# Recognizing a loop glutamine: a nanobody against NIDE3217

A glutamine sits on a loop of NIDE3217, a UPF0301 protein from Nitrospirota, and its side chain offers both an amide for hydrogen bonding and a short hydrocarbon stem for packing. The binder that faces it is a nanobody of 122 residues. All structures and binding outcomes described here come from computation, and none has been measured.

Target sequence, possibly one domain of the protein: MSIPLGKGILLVAAPALNDPNFRQTVVLLCEHGPEGALGVIVNRPTAMSISEALPQVPILEGQPHVLYSGGPVQTNQVMMLYRINQTPENSHQVFDGVCLGGDLEIMERILMEQPGKESFRAYLGYSGWGPGQLESEMQTGSWITLPADPSIVFEKEPTRIWSDIFLSLDDTSRHYADMPFDPSSN

Starting nanobody: QVQLVESGGGLVQAGGSLRLSCAASGLTVSDYNMGWFRQAPGKEREFVAAILKIGFTAYADSVKGRFTISRDNSKNTQYLQMNSLKPEDTAVYYCAATGHWNVDEAGNYSYWGQGTQVTVSS

Residues are numbered sequentially along each chain, without an antibody numbering scheme. The glutamine is target Q74, and it shares its loop with V73, N76 and Q77. In the starting model, the binder's framework residue F47 and CDR2 residue A58 pack against Q74, while D104 of CDR3 hydrogen-bonds to it. Nearby, binder F56 and W101 rest largely on the target's strands.

Each mutant is compared with the template, meaning the best design so far. The starting nanobody is the first template.

## CDR3 and the glutamine loop

In the G107S mutant, the binder's predicted hold on the target is about the same. Neither glycine nor serine makes a lasting contact from this CDR3 position, so the added hydroxyl has no target partner. The template keeps its glycine.

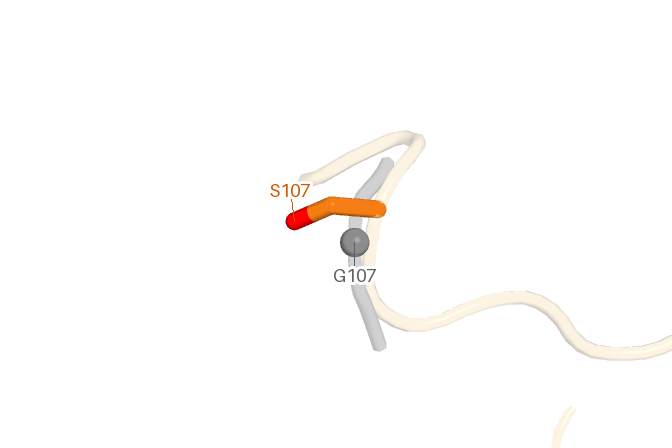
Binder mutation G107S, with the old residue in gray and the new in orange; target residues, blue in these close-ups, are too distant to be drawn here. Only one of the repeated predictions is pictured each time, with dashes for its possible hydrogen bonds; some don't hold up in repeat predictions, and the text doesn't count them.

Assuming the binder acquires D104L, the complex is predicted to be less stable. The aspartate hydrogen-bonds to target Q74, whereas the leucine mutant yields no reliable binding geometry. Leucine is similar in size and branching but cannot accept a hydrogen bond, which suggests that shape alone is not enough here. D104 stays.

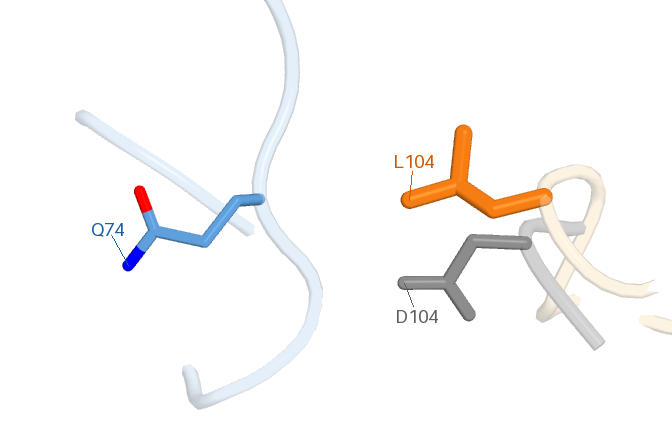
Binder mutation D104L beside target Q74.

D104P is unfavorable for predicted binding. The model again cannot place the binder with confidence. Proline removes the carboxylate that meets target Q74 and also restricts the CDR3 backbone, and either change could be responsible. The mutation is dropped.

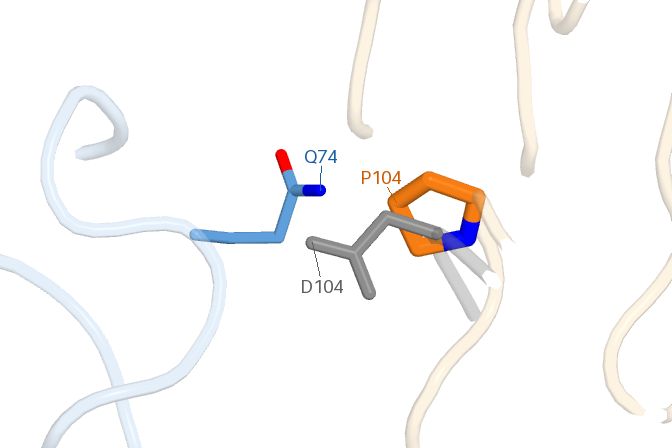
Binder mutation D104P beside target Q74.

V103I is expected to strengthen the complex. The valine, in CDR3, only grazes target Y126, while the isoleucine packs against target Q74. One extra methylene plausibly lets this branched side chain reach the glutamine. The design improves even though the backbone of binder Y59 loses its hydrogen bond to target Q77, and the V103I mutant becomes the template.

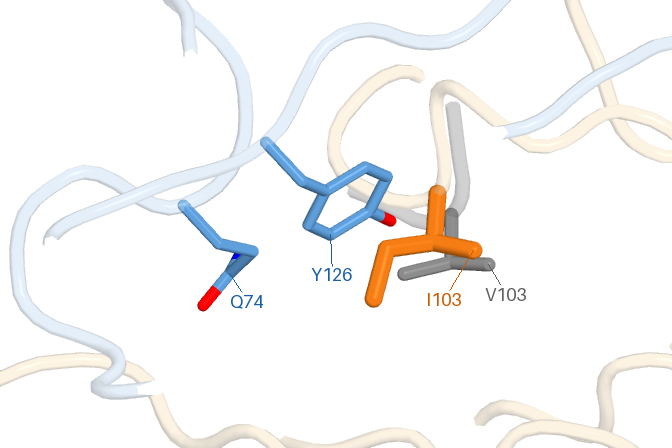
Binder mutation V103I with target Q74 and Y126.

## Around Q74, from CDR2 and CDR3

If the binder undergoes A58N, the complex is predicted to form less readily. The alanine simply packs against target Q74. Asparagine keeps that contact and adds hydrogen bonds to target Q74 and Q77, but the backbone of neighboring binder Y59 loses its bond to target N76. A polar group must shed water to enter an interface, and the new bonds may not repay that cost. The template keeps A58.

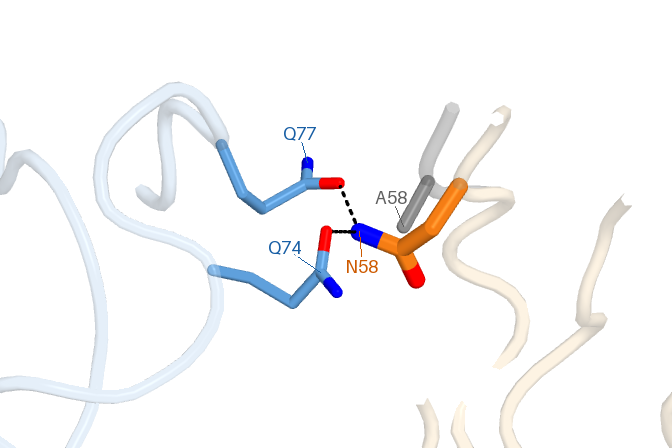
Binder mutation A58N with target Q74 and Q77.

In the D104S mutant, the modelled hold on the target is weaker. The aspartate in this template both packs against target Q74 and hydrogen-bonds to it, while serine scarcely reaches it. Elsewhere, binder I54 gains contact with target L38, and binder N102 loses contact with target G128. Serine is polar but probably too short to replace the aspartate, which is retained.

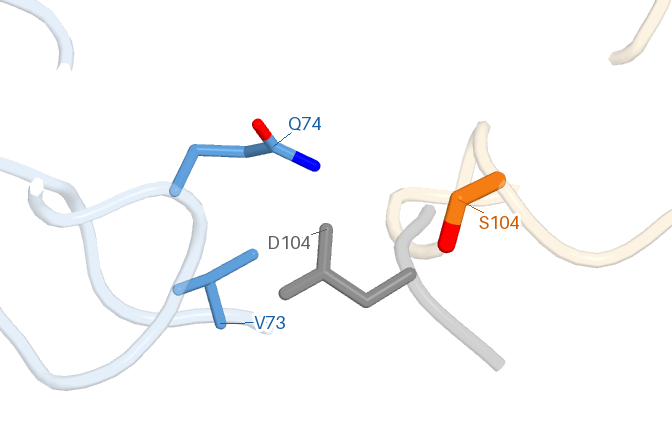
Binder mutation D104S with target V73 and Q74.

With A58S, the complex is computed to be less stable. Serine preserves the alanine's packing on target Q74 and adds a hydrogen bond to it. As with asparagine, an extra bond accompanies a poorer result, so this position appears to disfavor polar groups even when they find a partner. The serine is not kept.

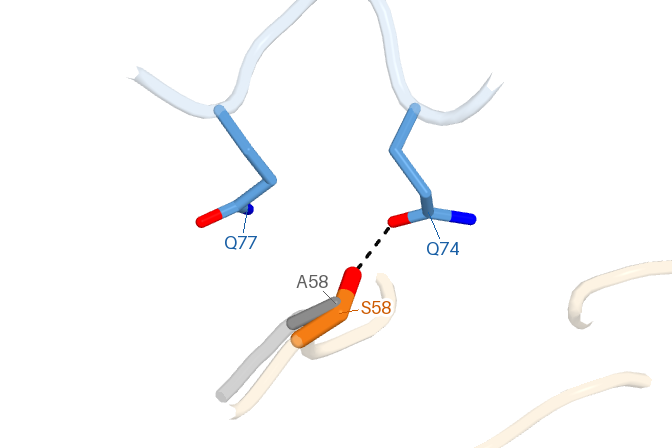
Binder mutation A58S with target Q74 and Q77.

D104P, now made on the template that carries I103, is strongly unfavorable for predicted binding. The aspartate's packing and hydrogen bond at target Q74 give way to a complex with no dependable arrangement. The neighboring isoleucine does not appear to make up for the loss, and the template is unchanged.

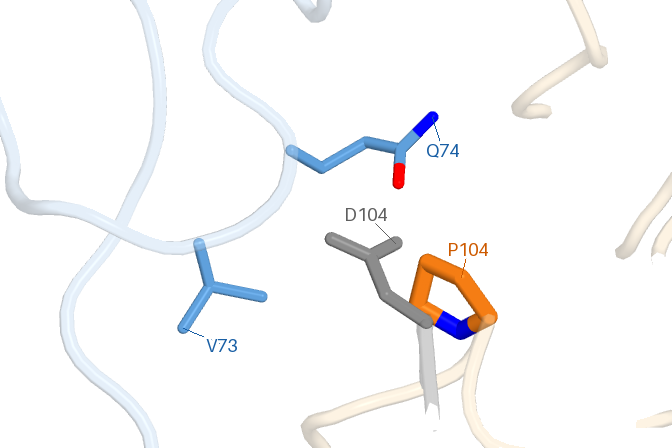
Binder mutation D104P with target V73 and Q74.

A58L is expected to leave the complex about as stable as before. Where alanine packs against target Q74, leucine reaches Q77 as well. A larger side chain evidently fits, and this nonpolar one avoids the penalty seen with asparagine and serine. The wider contact brings no clear gain, however, so the template keeps alanine.

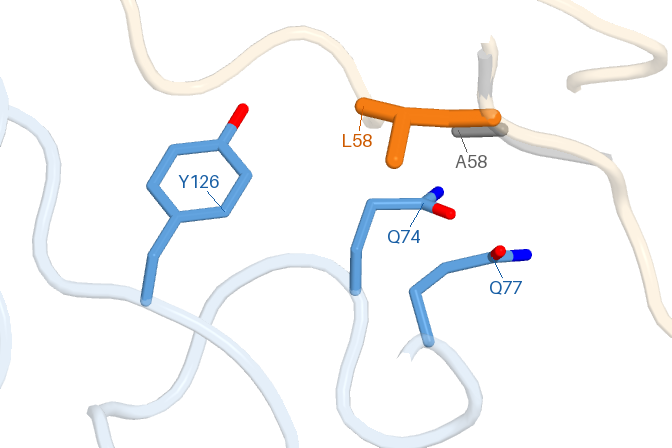
Binder mutation A58L with target Q74, Q77 and Y126.

## The CDR3 flank and the Q74 contacts

If the binder undergoes A106L, the complex is predicted to form much more readily. Neither alanine nor leucine touches the target consistently from this CDR3 position, so direct contact does not explain the gain.

The changes appear elsewhere. Binder D104 adds a hydrogen bond to the backbone of target Q74, binder H100 packs against target W129, and binder D61 packs against target N76, while binder N102 loses contact with target G128. The leucine may help CDR3 settle into a shape that suits the site, although this is only an inference. The mutant, carrying I103 and L106, becomes the template.

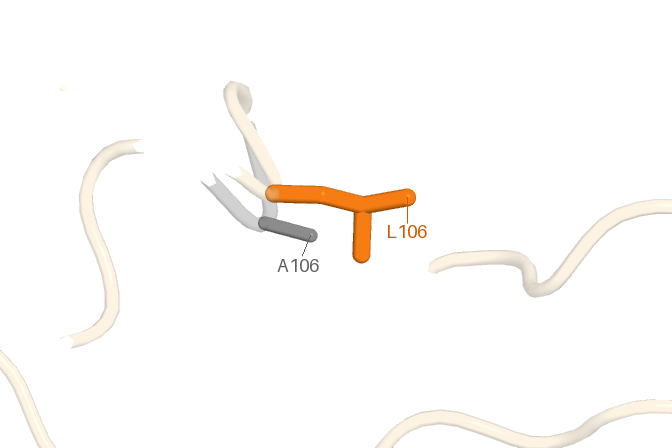
Binder mutation A106L, with no target residue near enough to be drawn.

In the A58L mutant of this new template, the predicted hold on the target is stronger. Alanine here already packs against target Q74 and Q77, and leucine has the same partners. The larger side chain may fill the space beside the glutamines more completely, though the contacts alone do not show why it helps now. A mutation that is neutral in one background can thus be useful in another. L58 joins I103 and L106 in the template.

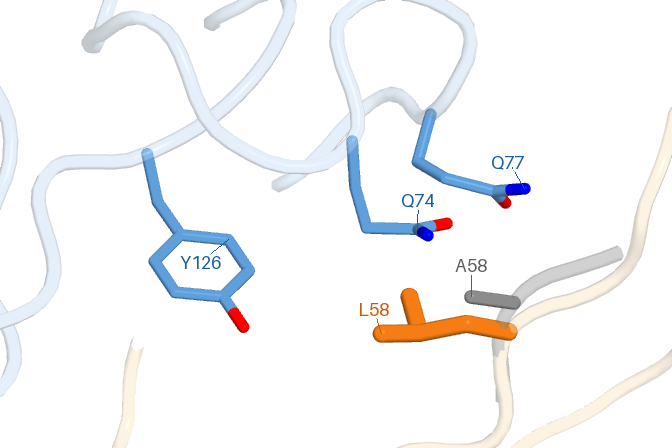
Binder mutation A58L in the L106 background, with target Q74, Q77 and Y126.

Assuming this template acquires D104P, the modelled complex is far less stable. The aspartate now packs against target V73 and Q74 and hydrogen-bonds to both the side chain and the backbone of Q74. Proline cannot supply those side-chain bonds, and no trustworthy placement of the binder emerges. D104 remains.

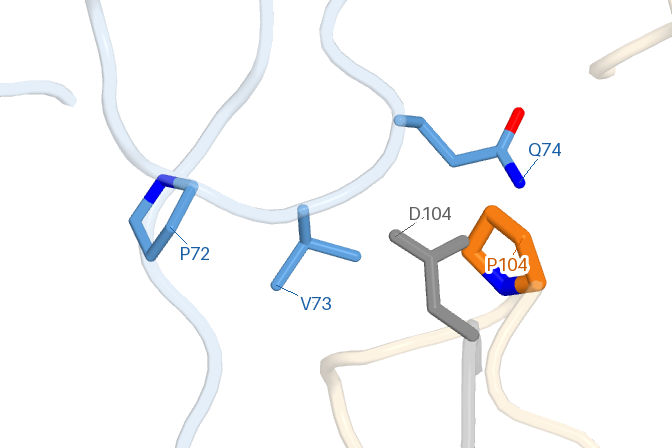
Binder mutation D104P, laid onto the template's pose, with target P72, V73 and Q74.

D104E is strongly unfavorable for computed binding. Glutamate keeps the negative charge and adds only a methylene, yet the aspartate's contacts with target V73 and Q74 give way to an uncertain binding mode. Taken with leucine, proline and serine, this suggests that the loop needs a carboxylate held at just the reach of aspartate. The template keeps it.

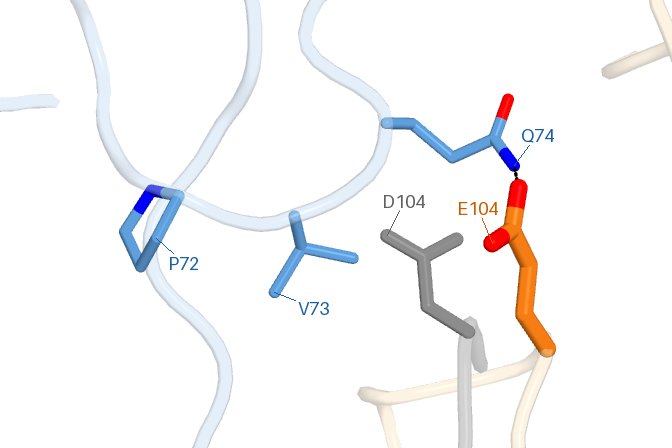
Binder mutation D104E with target P72, V73 and Q74.

## The strands and a neighboring loop

F56S is expected to weaken the complex. In the template, this CDR2 phenylalanine lies on target M79, L100 and G101, a nonpolar patch on the strands. Serine makes only a glancing contact with M79. Losing the ring probably leaves the patch uncovered and forfeits its hydrophobic contribution, and F56 is retained.

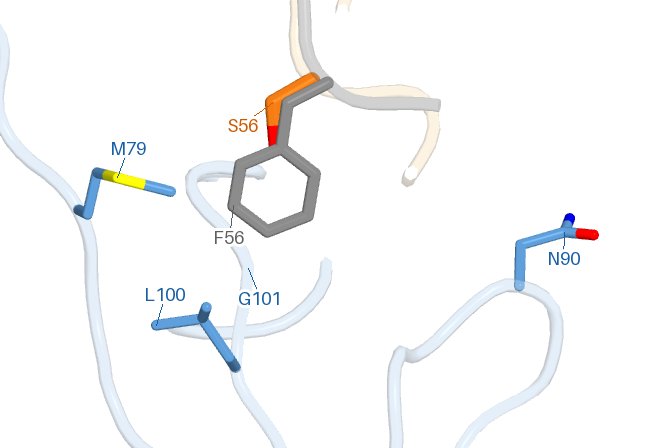
Binder mutation F56S with target M79, N90, L100 and G101.

If the binder undergoes G99N, the complex is predicted to form less readily. The CDR3 glycine just brushes target E35, a loop residue, whereas asparagine packs against it. The added contact does not account for the decline. Possibly the side chain hinders hydration of the glutamate, or CDR3 relies on the backbone freedom of glycine here. The template keeps G99.

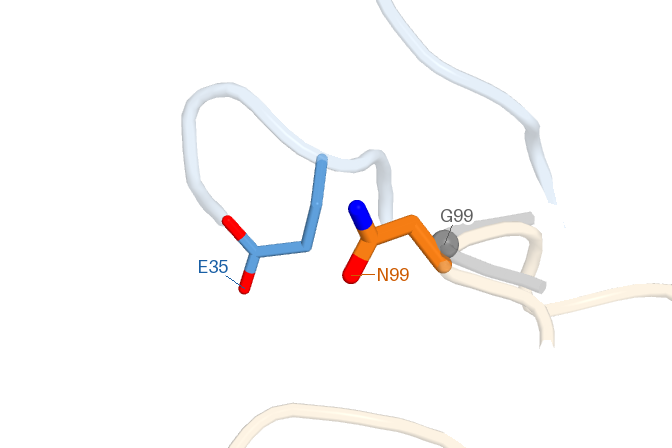
Binder mutation G99N beside target E35.

## The complex as a whole

The best design carries A58L, V103I and A106L. It is predicted to bind far better than the starting nanobody, and its interface is modelled with confidence.

Final nanobody: QVQLVESGGGLVQAGGSLRLSCAASGLTVSDYNMGWFRQAPGKEREFVAAILKIGFTLYADSVKGRFTISRDNSKNTQYLQMNSLKPEDTAVYYCAATGHWNIDELGNYSYWGQGTQVTVSS

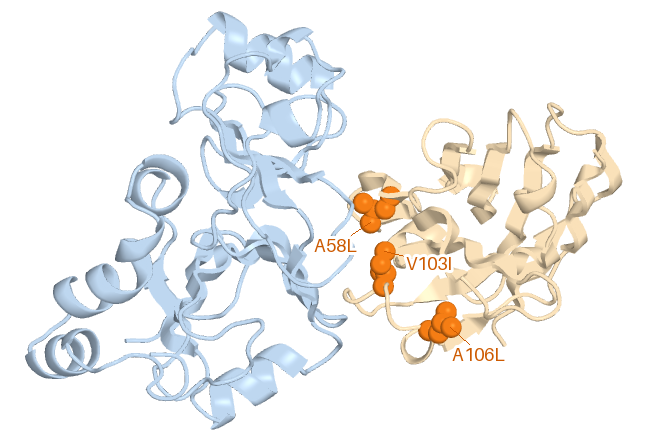
The final complex, with the target in pale blue, the binder in pale orange and the side chains that differ from the start as orange spheres.

The predictions favor a binder that surrounds target Q74 with nonpolar side chains and supplies one precisely placed polar residue. Binder F47, L58 and I103 provide the packing, and D104 bonds to the glutamine's side chain and backbone. Leucine at 106 is favored without steady contact of its own, and leucine at 58 shows a benefit only once L106 is present.

On the strands, the models favor a large nonpolar side chain such as F56 over target M79, L100 and G101. Binder W101 covers target E31, G36, A37, L38 and G128 and makes backbone hydrogen bonds with Y126 and W129. Binder H100 rests on target W129, G130 and P131, and binder D61 bonds to target N76. Like F47, these last three binder residues are never mutated, so their roles are inferred from contacts alone.

The changes to avoid are replacing D104, even with glutamate, placing small polar side chains at 58, shrinking F56 to serine, and introducing asparagine at 99. At this site, the predictions favor close nonpolar packing around a well-placed aspartate over extra polar contacts.